A tryptophan near the C-terminus of the target, phosphoenolpyruvate guanylyltransferase from Actinomycetota, is the landmark of this site. It belongs to a mostly helical surface where leucines sit among charged side chains, and the binder is a nanobody modelled against that surface.

Target sequence: MEVVAAVPVRQAISPKSRLAAVLSPRTRRLLSLEMAARVVGAIEEAGARPLVLAADRVVMEWACEKGWEGIRDRAPSLNAAAAGAVAEATRRKAGWMIVHADLPLLTPADLRGSMAAVGSGNWVLAPSSDGGTPLIGGSGDPHFGFAYGEGSFHRHLARLRRRSPRVVFRPGLALDLDRPSDLAAALSHPRGRWLADWVSEVDKTQCAGVEKSKLP

Starting nanobody: QVQLQESGGGLVQAGGSLRLSCAASGNILSSFHVGWYRQAPGKEREFVAGITDRGSTNYADSVKGRFTISRDNAKNTVYLQMNSLKPEDTAVYYCAVGVISDWDNLSSVDYWGQGTQVTVSS

Backbone model:
Amino acid sequence: MEVVAAVPVRQAISPKSRLAAVLSPRTRRLLSLEMAARVVGAIEEAGARPLVLAADRVVMEWACEKGWEGIRDRAPSLNAAAAGAVAEATRRKAGWMIVHADLPLLTPADLRGSMAAVGSGNWVLAPSSDGGTPLIGGSGDPHFGFAYGEGSFHRHLARLRRRSPRVVFRPGLALDLDRPSDLAAALSHPRGRWLADWVSEVDKTQCAGVEKSKLP
Amino acid sequence: QVQLQESGGGLVQAGGSLRLSCAASGNILSSFHVGWYRQAPGKEREFVAGITDRGSTNYADSVKGRFTISRDNAKNTVYLQMNSLKPEDTAVYYCAVGVISDWDNLSSVDYWGQGTQVTVSS
């Protein structure tokens, strides 16, 4: 079956506020949109149909100008946004995946196995290194209860136990960009070298120094 | 951090030419829309020319045929070539970065440069 991959893109005045120690607000905003574009592009190259869940008019217009389909996301939470995406995919008689926008190491190859599994009627999910759920997918069940937040991988896995879900481990799904240590880790990975254009050598030192000073 | 720097402003006689440059810290301009805006004394800031991340251009009616916006992604620089300059082109010119091509809506601009003065005499 066709697979719709929904990407929640939530524009906020202060996105990734934990990065404020090392990145200005404007850098965080533009970087967040560049990461989102790379994730949506990887979905498109992998052969799934991307669907941008746009939290406001600017994100909606940004998606349109990139040539991507967007729908307005008026949901009060990520759980509600994901449920709305499932409902939309169900209306289209398509399988679905929810993919996070903040995956700086993601490649199309990281998605192809999950996309194929969902297209064959299987349920999939992937953990991030901090215990989140950067990817979850399936078909049907418009009332599936999403449980995003800290430790969400285990909660989603528990809710899917009767569906024999495929747990997927891919380098591009393991690291989401939230904290200075994530930025440092991504910068040191070959797939993350593009981030160097967004930071200076002083910023890199500050990321490393912040980590060391917090580990007495 | 992202910073924008304009250059190339100055004094020029009517009918002359100038080329403005906008450069960013880091090689990031290719991912975004870049616009030039101008503000004459006592007037509101107005759109002059814009180029999208995919290379599509747009111009204010007052500059069509005289000004050309271009992008050099290898140099991470956007240019405004201004030909056949008139005294009414006198203004501070600002480079602006955004993610949508809502050029006439100044609130859609994500980041402004500091500006460069262009003065057209006689």

The structures and every change in binding below come from computation, not measurement. Numbering runs sequentially along each chain, with no antibody scheme. Mutations are always in the binder, each made on the running best, which is initially the starting nanobody.

## Tyr111→Trp

For the Tyr111→Trp variant, we'd expect binding on par with the running best's. Either ring at this CDR3 position rests against target Arg26. Other contacts come and go, including a new hydrogen bond from binder Asn27 to target Glu34, with no clear net benefit. Tyr111 stays.

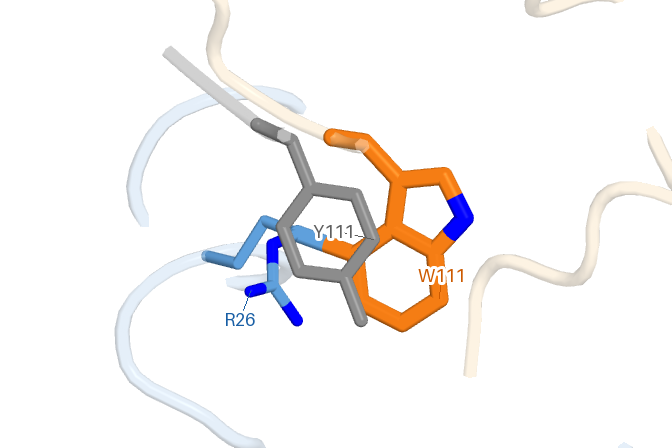
Tyr111→Trp beside target Arg26, with the old side chain in gray, the new one in orange and the target in blue. Here and below, any dashes link polar atoms that lie close in one sampled model; the text counts only contacts that most of the models share.

## Arg54→Ser

Computationally, the binder carrying Arg54→Ser binds far less favorably than the running best. This CDR2 arginine donates a hydrogen bond to the backbone of target Lys66. Serine is probably too short to do that, and the variant has no reliable placement on the target.

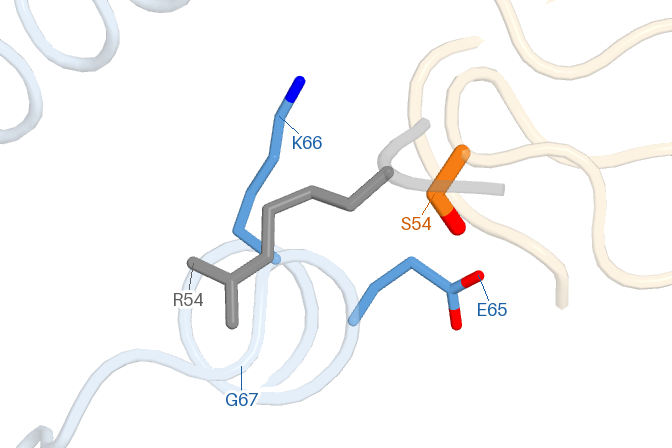
Arg54→Ser with target Glu65, Lys66 and Gly67.

## Ile100→Tyr

Flag on Ile100→Tyr: a predicted loss of affinity. In CDR3, Ile100 nestles against target Val58, Glu61 and Trp62. A tyrosine ring may be too bulky for that spot, though the modelled complex is too uncertain to confirm a clash.

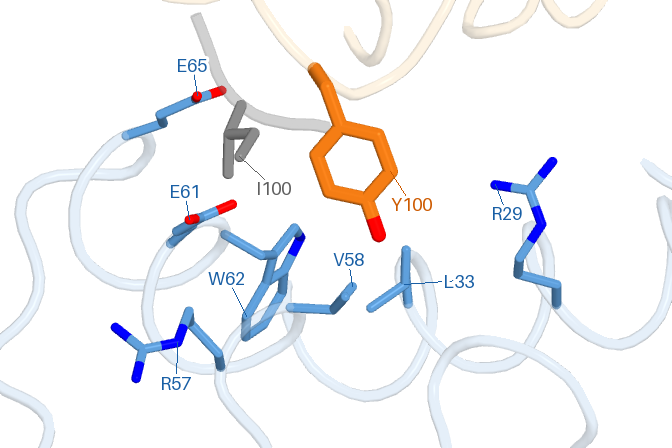
Ile100→Tyr among target residues including Val58, Glu61 and Trp62.

## Phe32→Tyr

With Phe32→Tyr, we'd expect much weaker binding than the running best's. The CDR1 phenylalanine lies against target Leu30 and Trp198. No trustworthy pose emerges for tyrosine, whose added hydroxyl may be costly to bury in such a greasy patch.

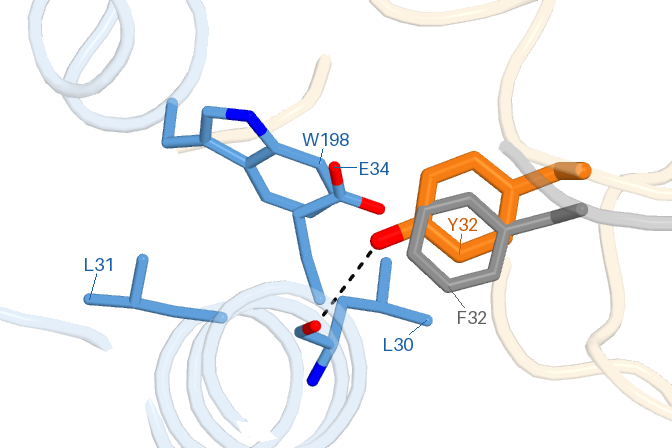
Phe32→Tyr with target Leu30, Leu31, Glu34 and Trp198.

## Phe32→Trp

In the calculation, Phe32→Trp compares very unfavorably with the running best. Tryptophan is still aromatic, but its larger ring system may not fit where phenylalanine meets target Leu30 and Trp198. Its own contacts cannot be assigned with confidence.

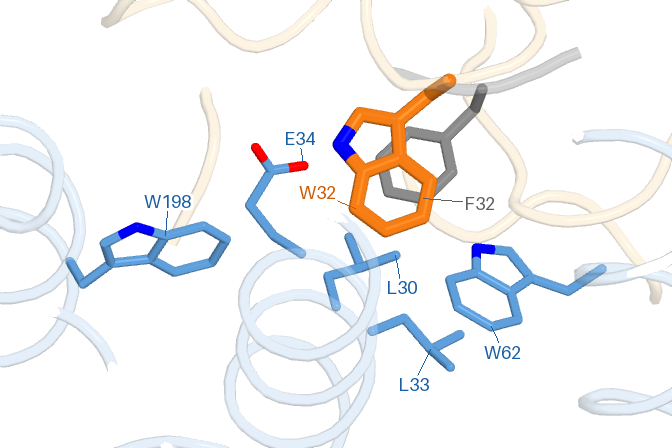
Phe32→Trp with target Leu30, Leu33, Glu34, Trp62 and Trp198.

## Arg54→Leu

Flag on Arg54→Leu: a large predicted drop in affinity. Leucine's side chain cannot donate the hydrogen bond to the target's Lys66 backbone, and the binder's position becomes uncertain. Together with serine, this suggests that the position needs both reach and a donor.

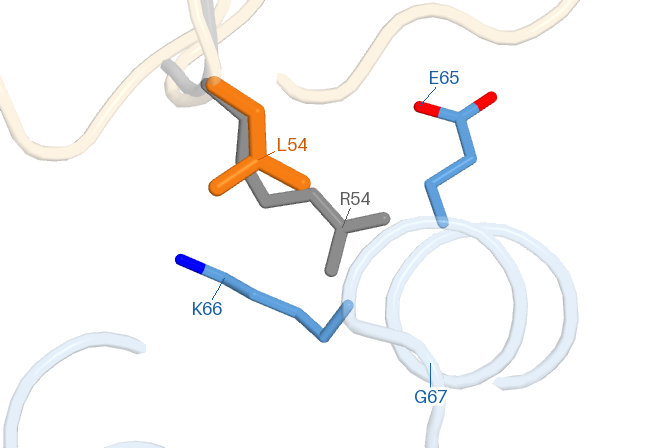
Arg54→Leu laid onto the earlier design's pose, near target Glu65, Lys66 and Gly67.

## Tyr111→Gln

For Tyr111→Gln, expected binding is level with the running best's. Glutamine leans on target Arg26 as tyrosine and tryptophan do, so this contact apparently doesn't require a ring. The mutation is not carried forward.

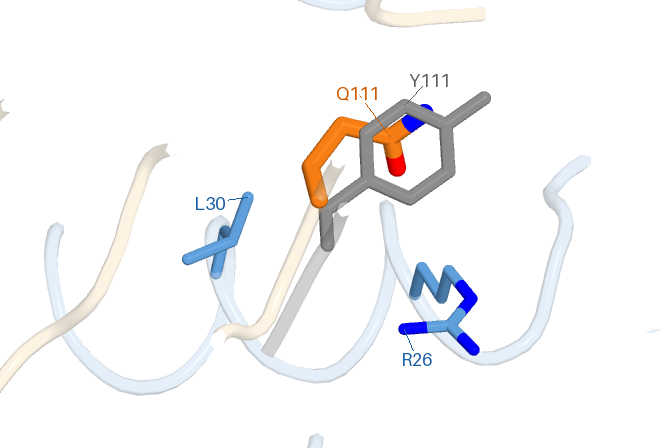
Tyr111→Gln with target Arg26 and Leu30.

## Ile100→Asp

Computationally, Ile100→Asp binds far worse than the running best. It puts a carboxylate where isoleucine touches target Val58, Glu61 and Trp62, and no dependable pose results. Burying a charge next to the like-charged Glu61 is a plausible cause.

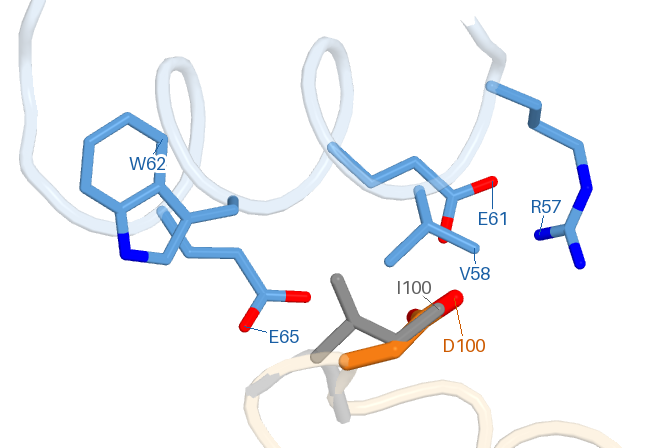
Ile100→Asp overlaid on the earlier pose, with target residues including Val58, Glu61 and Trp62.

## Ile28→Asn

Ile28→Asn is flagged for a large predicted affinity loss. This CDR1 isoleucine sits against target Asp197 and Trp198. A polar amide is presumably a poorer cover for the tryptophan ring, although the variant's geometry is too doubtful to inspect.

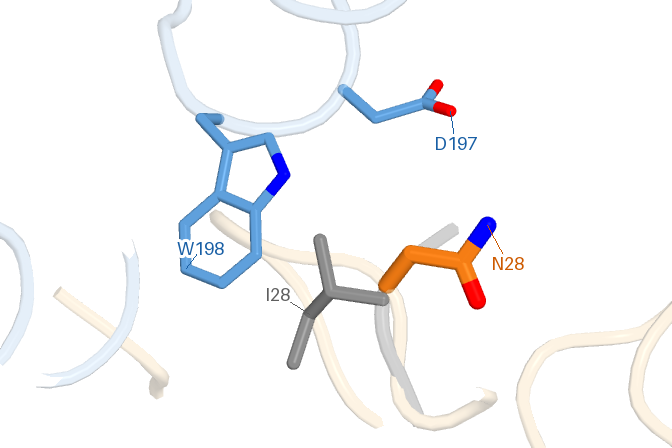
Ile28→Asn overlaid on the earlier pose, beside target Asp197 and Trp198.

## Ile100→Leu

We'd expect Ile100→Leu to bind about as well as the running best. Leucine keeps the contacts with target Val58, Glu61 and Trp62, as suits an aliphatic side chain of the same size. Binder Tyr111 also picks up hydrogen bonding to target Thr27, but with no overall gain, Ile100 stays.

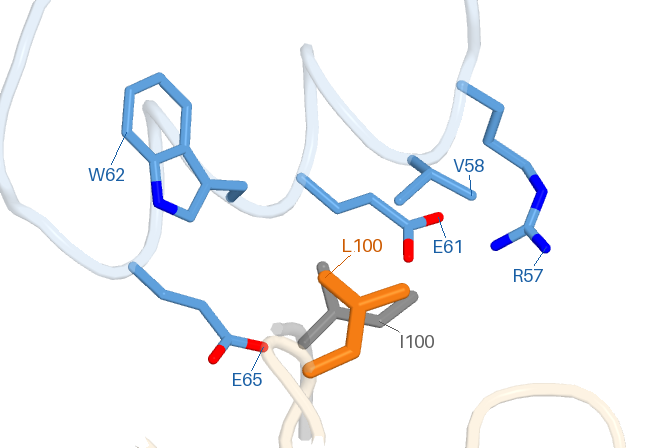
Ile100→Leu with target Arg57, Val58, Glu61, Trp62 and Glu65.

## Ile100→Ser

As modelled, Ile100→Ser binds less favorably than the running best. Serine only grazes target Glu61 and gives up Val58 and Trp62, while binder Ser101 loses its backbone hydrogen bond to target Glu65. New packing against target Glu65 and Lys66 apparently doesn't make up for the missing hydrophobic bulk.

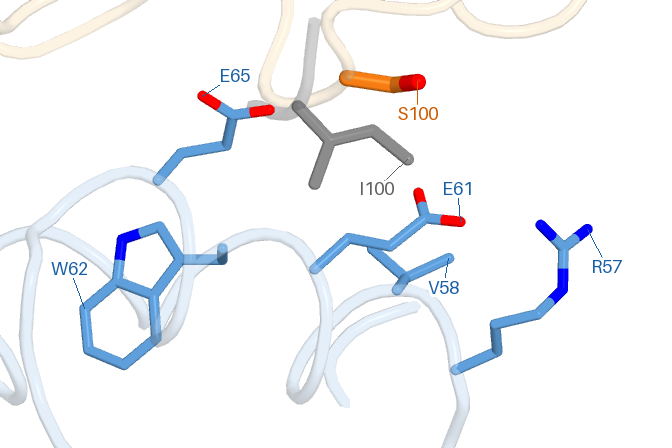
Ile100→Ser among target residues including Val58, Glu61, Trp62 and Glu65.

## Phe32→Leu

Flag on Phe32→Leu: a possible no-op for predicted affinity. Leucine still meets target Trp198 but no longer Leu30, and binder Val2 loses touch with Trp198. A compact hydrophobe seems able to stand in for the ring. The running best keeps Phe32.

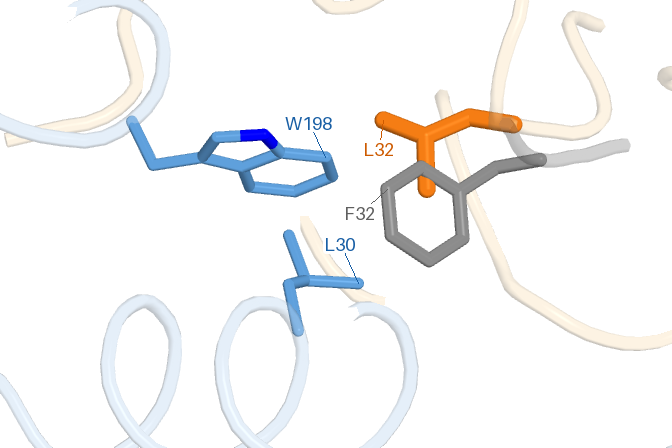
Phe32→Leu with target Leu30 and Trp198.

## Asp53→Ser

For the Asp53→Ser variant, we'd expect stronger binding than the running best's. The CDR2 aspartate forms a salt bridge with target Lys66, which serine hardly reaches. Elsewhere, binder Gly26 gains a backbone hydrogen bond with target Asp197, and binder Phe32 and Val99 reach target Leu33 and Val58, respectively. In exchange, binder Ile28 leaves target Asp197, and binder Ile100 leaves target Val58 and Trp62.

The salt bridge may not repay the cost of stripping water from the aspartate, but these mixed changes don't settle the reason. This variant becomes the running best.

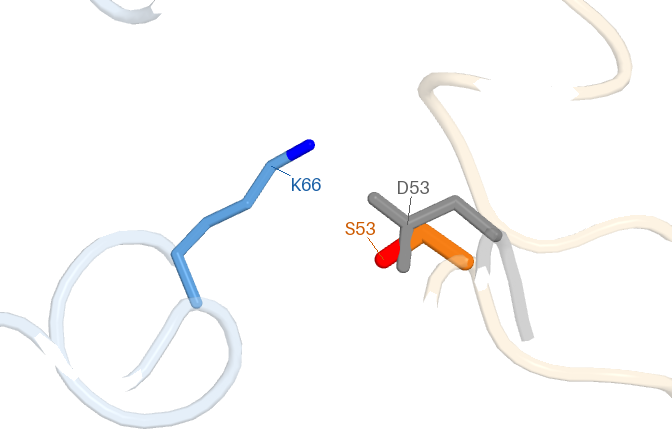
Asp53→Ser beside target Lys66.

## Ser31→Ile

Computationally, adding Ser31→Ile makes binding much less favorable than the new running best's. This CDR1 serine hydrogen-bonds to target Glu34 and, through its backbone, to target Lys66. Isoleucine removes the hydroxyl and may crowd the spot, and the variant finds no convincing orientation.

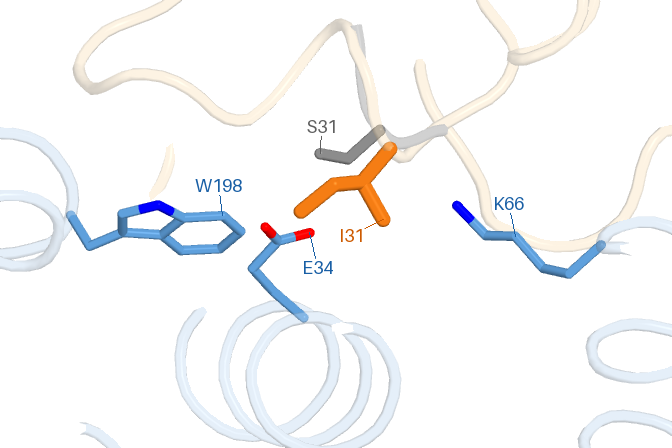
Ser31→Ile overlaid on the earlier pose, with target Glu34, Lys66 and Trp198.

## Phe32→Met

Flag on Phe32→Met: a steep predicted loss of affinity. In the running best, Phe32 now contacts target Leu30, Leu33 and Trp198, whereas the methionine variant cannot be placed reliably. A flexible chain may fill this patch less well than phenylalanine or branched leucine, though the leucine result predates Ser53.

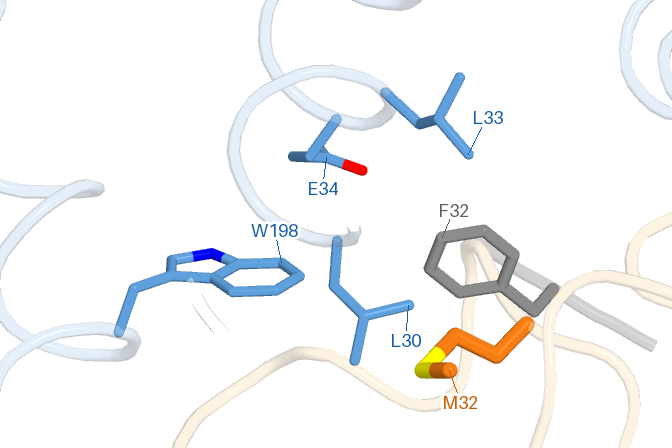
Phe32→Met with target Leu30, Leu33, Glu34 and Trp198.

## His33→Asn

With His33→Asn, we'd expect tighter binding than the running best's. Both side chains at this CDR1 position hydrogen-bond to target Glu65, so the contacts don't explain the gain. Perhaps the smaller amide makes that bond with less strain. Asn33 joins Ser53 in the running best.

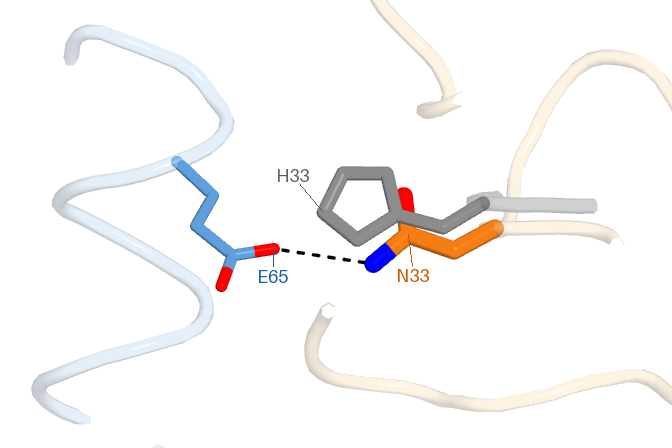
His33→Asn beside target Glu65.

## Gly26→Glu

The binder carrying Gly26→Glu is computed to bind far less favorably than the running best. In CDR1, Gly26 makes a backbone-to-backbone hydrogen bond with target Asp197. Glutamate yields no credible pose, possibly because it restricts the backbone or brings negative charge up to that aspartate.

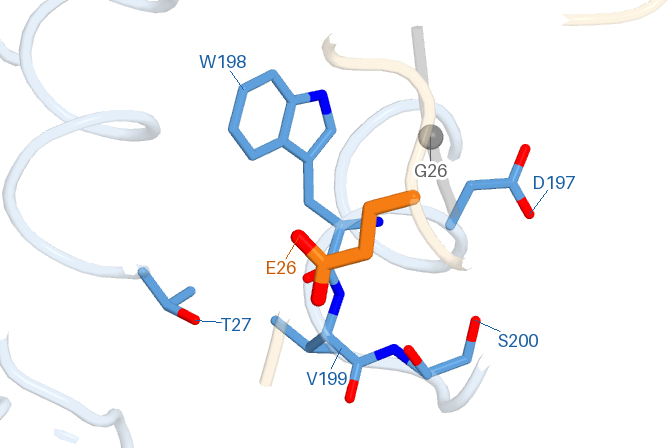
Gly26→Glu overlaid on the earlier pose, near target residues including Thr27, Asp197 and Trp198.

## Asn33→Asp

Flag on Asn33→Asp: a large predicted affinity loss. The shape scarcely changes, but the amide that bonds to target Glu65 becomes a carboxylate, which likely repels it. The resulting complex is poorly defined, and Asn33 stays.

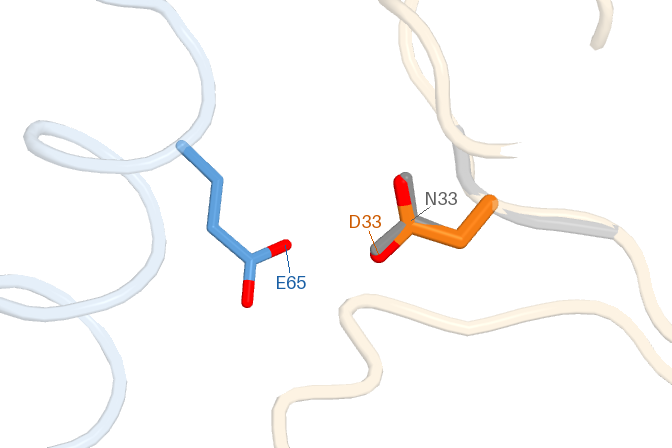
Asn33→Asp overlaid on the earlier pose, beside target Glu65.

## What this target wants

The best design overall carries His33→Asn/Asp53→Ser. It is predicted to bind far better than the starting nanobody, with moderate confidence in the modelled interface.

Final nanobody: QVQLQESGGGLVQAGGSLRLSCAASGNILSSFNVGWYRQAPGKEREFVAGITSRGSTNYADSVKGRFTISRDNAKNTVYLQMNSLKPEDTAVYYCAVGVISDWDNLSSVDYWGQGTQVTVSS

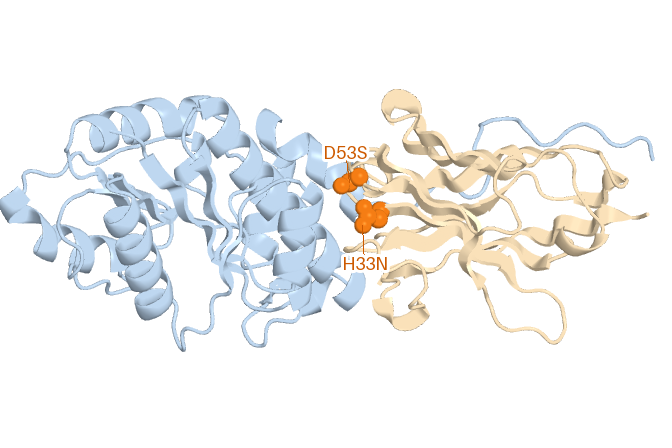
The whole final complex, with the target in pale blue, the binder in pale orange and the His33→Asn/Asp53→Ser side chains as orange spheres.

The predictions favor well-fitted hydrophobes at binder positions 28, 32 and 100. Ile28 and Phe32 cover target Trp198, with Phe32 also reaching target Leu30 and Leu33, while Ile100 lies against target Glu61. Leucine is tolerated at 32 and 100 in the starting background. Avoid asparagine at 28; tyrosine, tryptophan or methionine at 32; and tyrosine, serine or aspartate at 100.

Around that core, they favor hydrogen-bond donors: binder Ser31 for target Glu34, Asn33 for target Glu65, and the long Arg54 for the target's Lys66 backbone. Small, neutral serine is preferred to aspartate at 53, even at the price of a salt bridge. Glycine is worth keeping at 26, while 111 accepts either aromatic tried or glutamine. Finally, the predictions argue against putting acids beside the target's own: carboxylates at binder positions 26, 33 and 100 each bring a large loss in computed binding.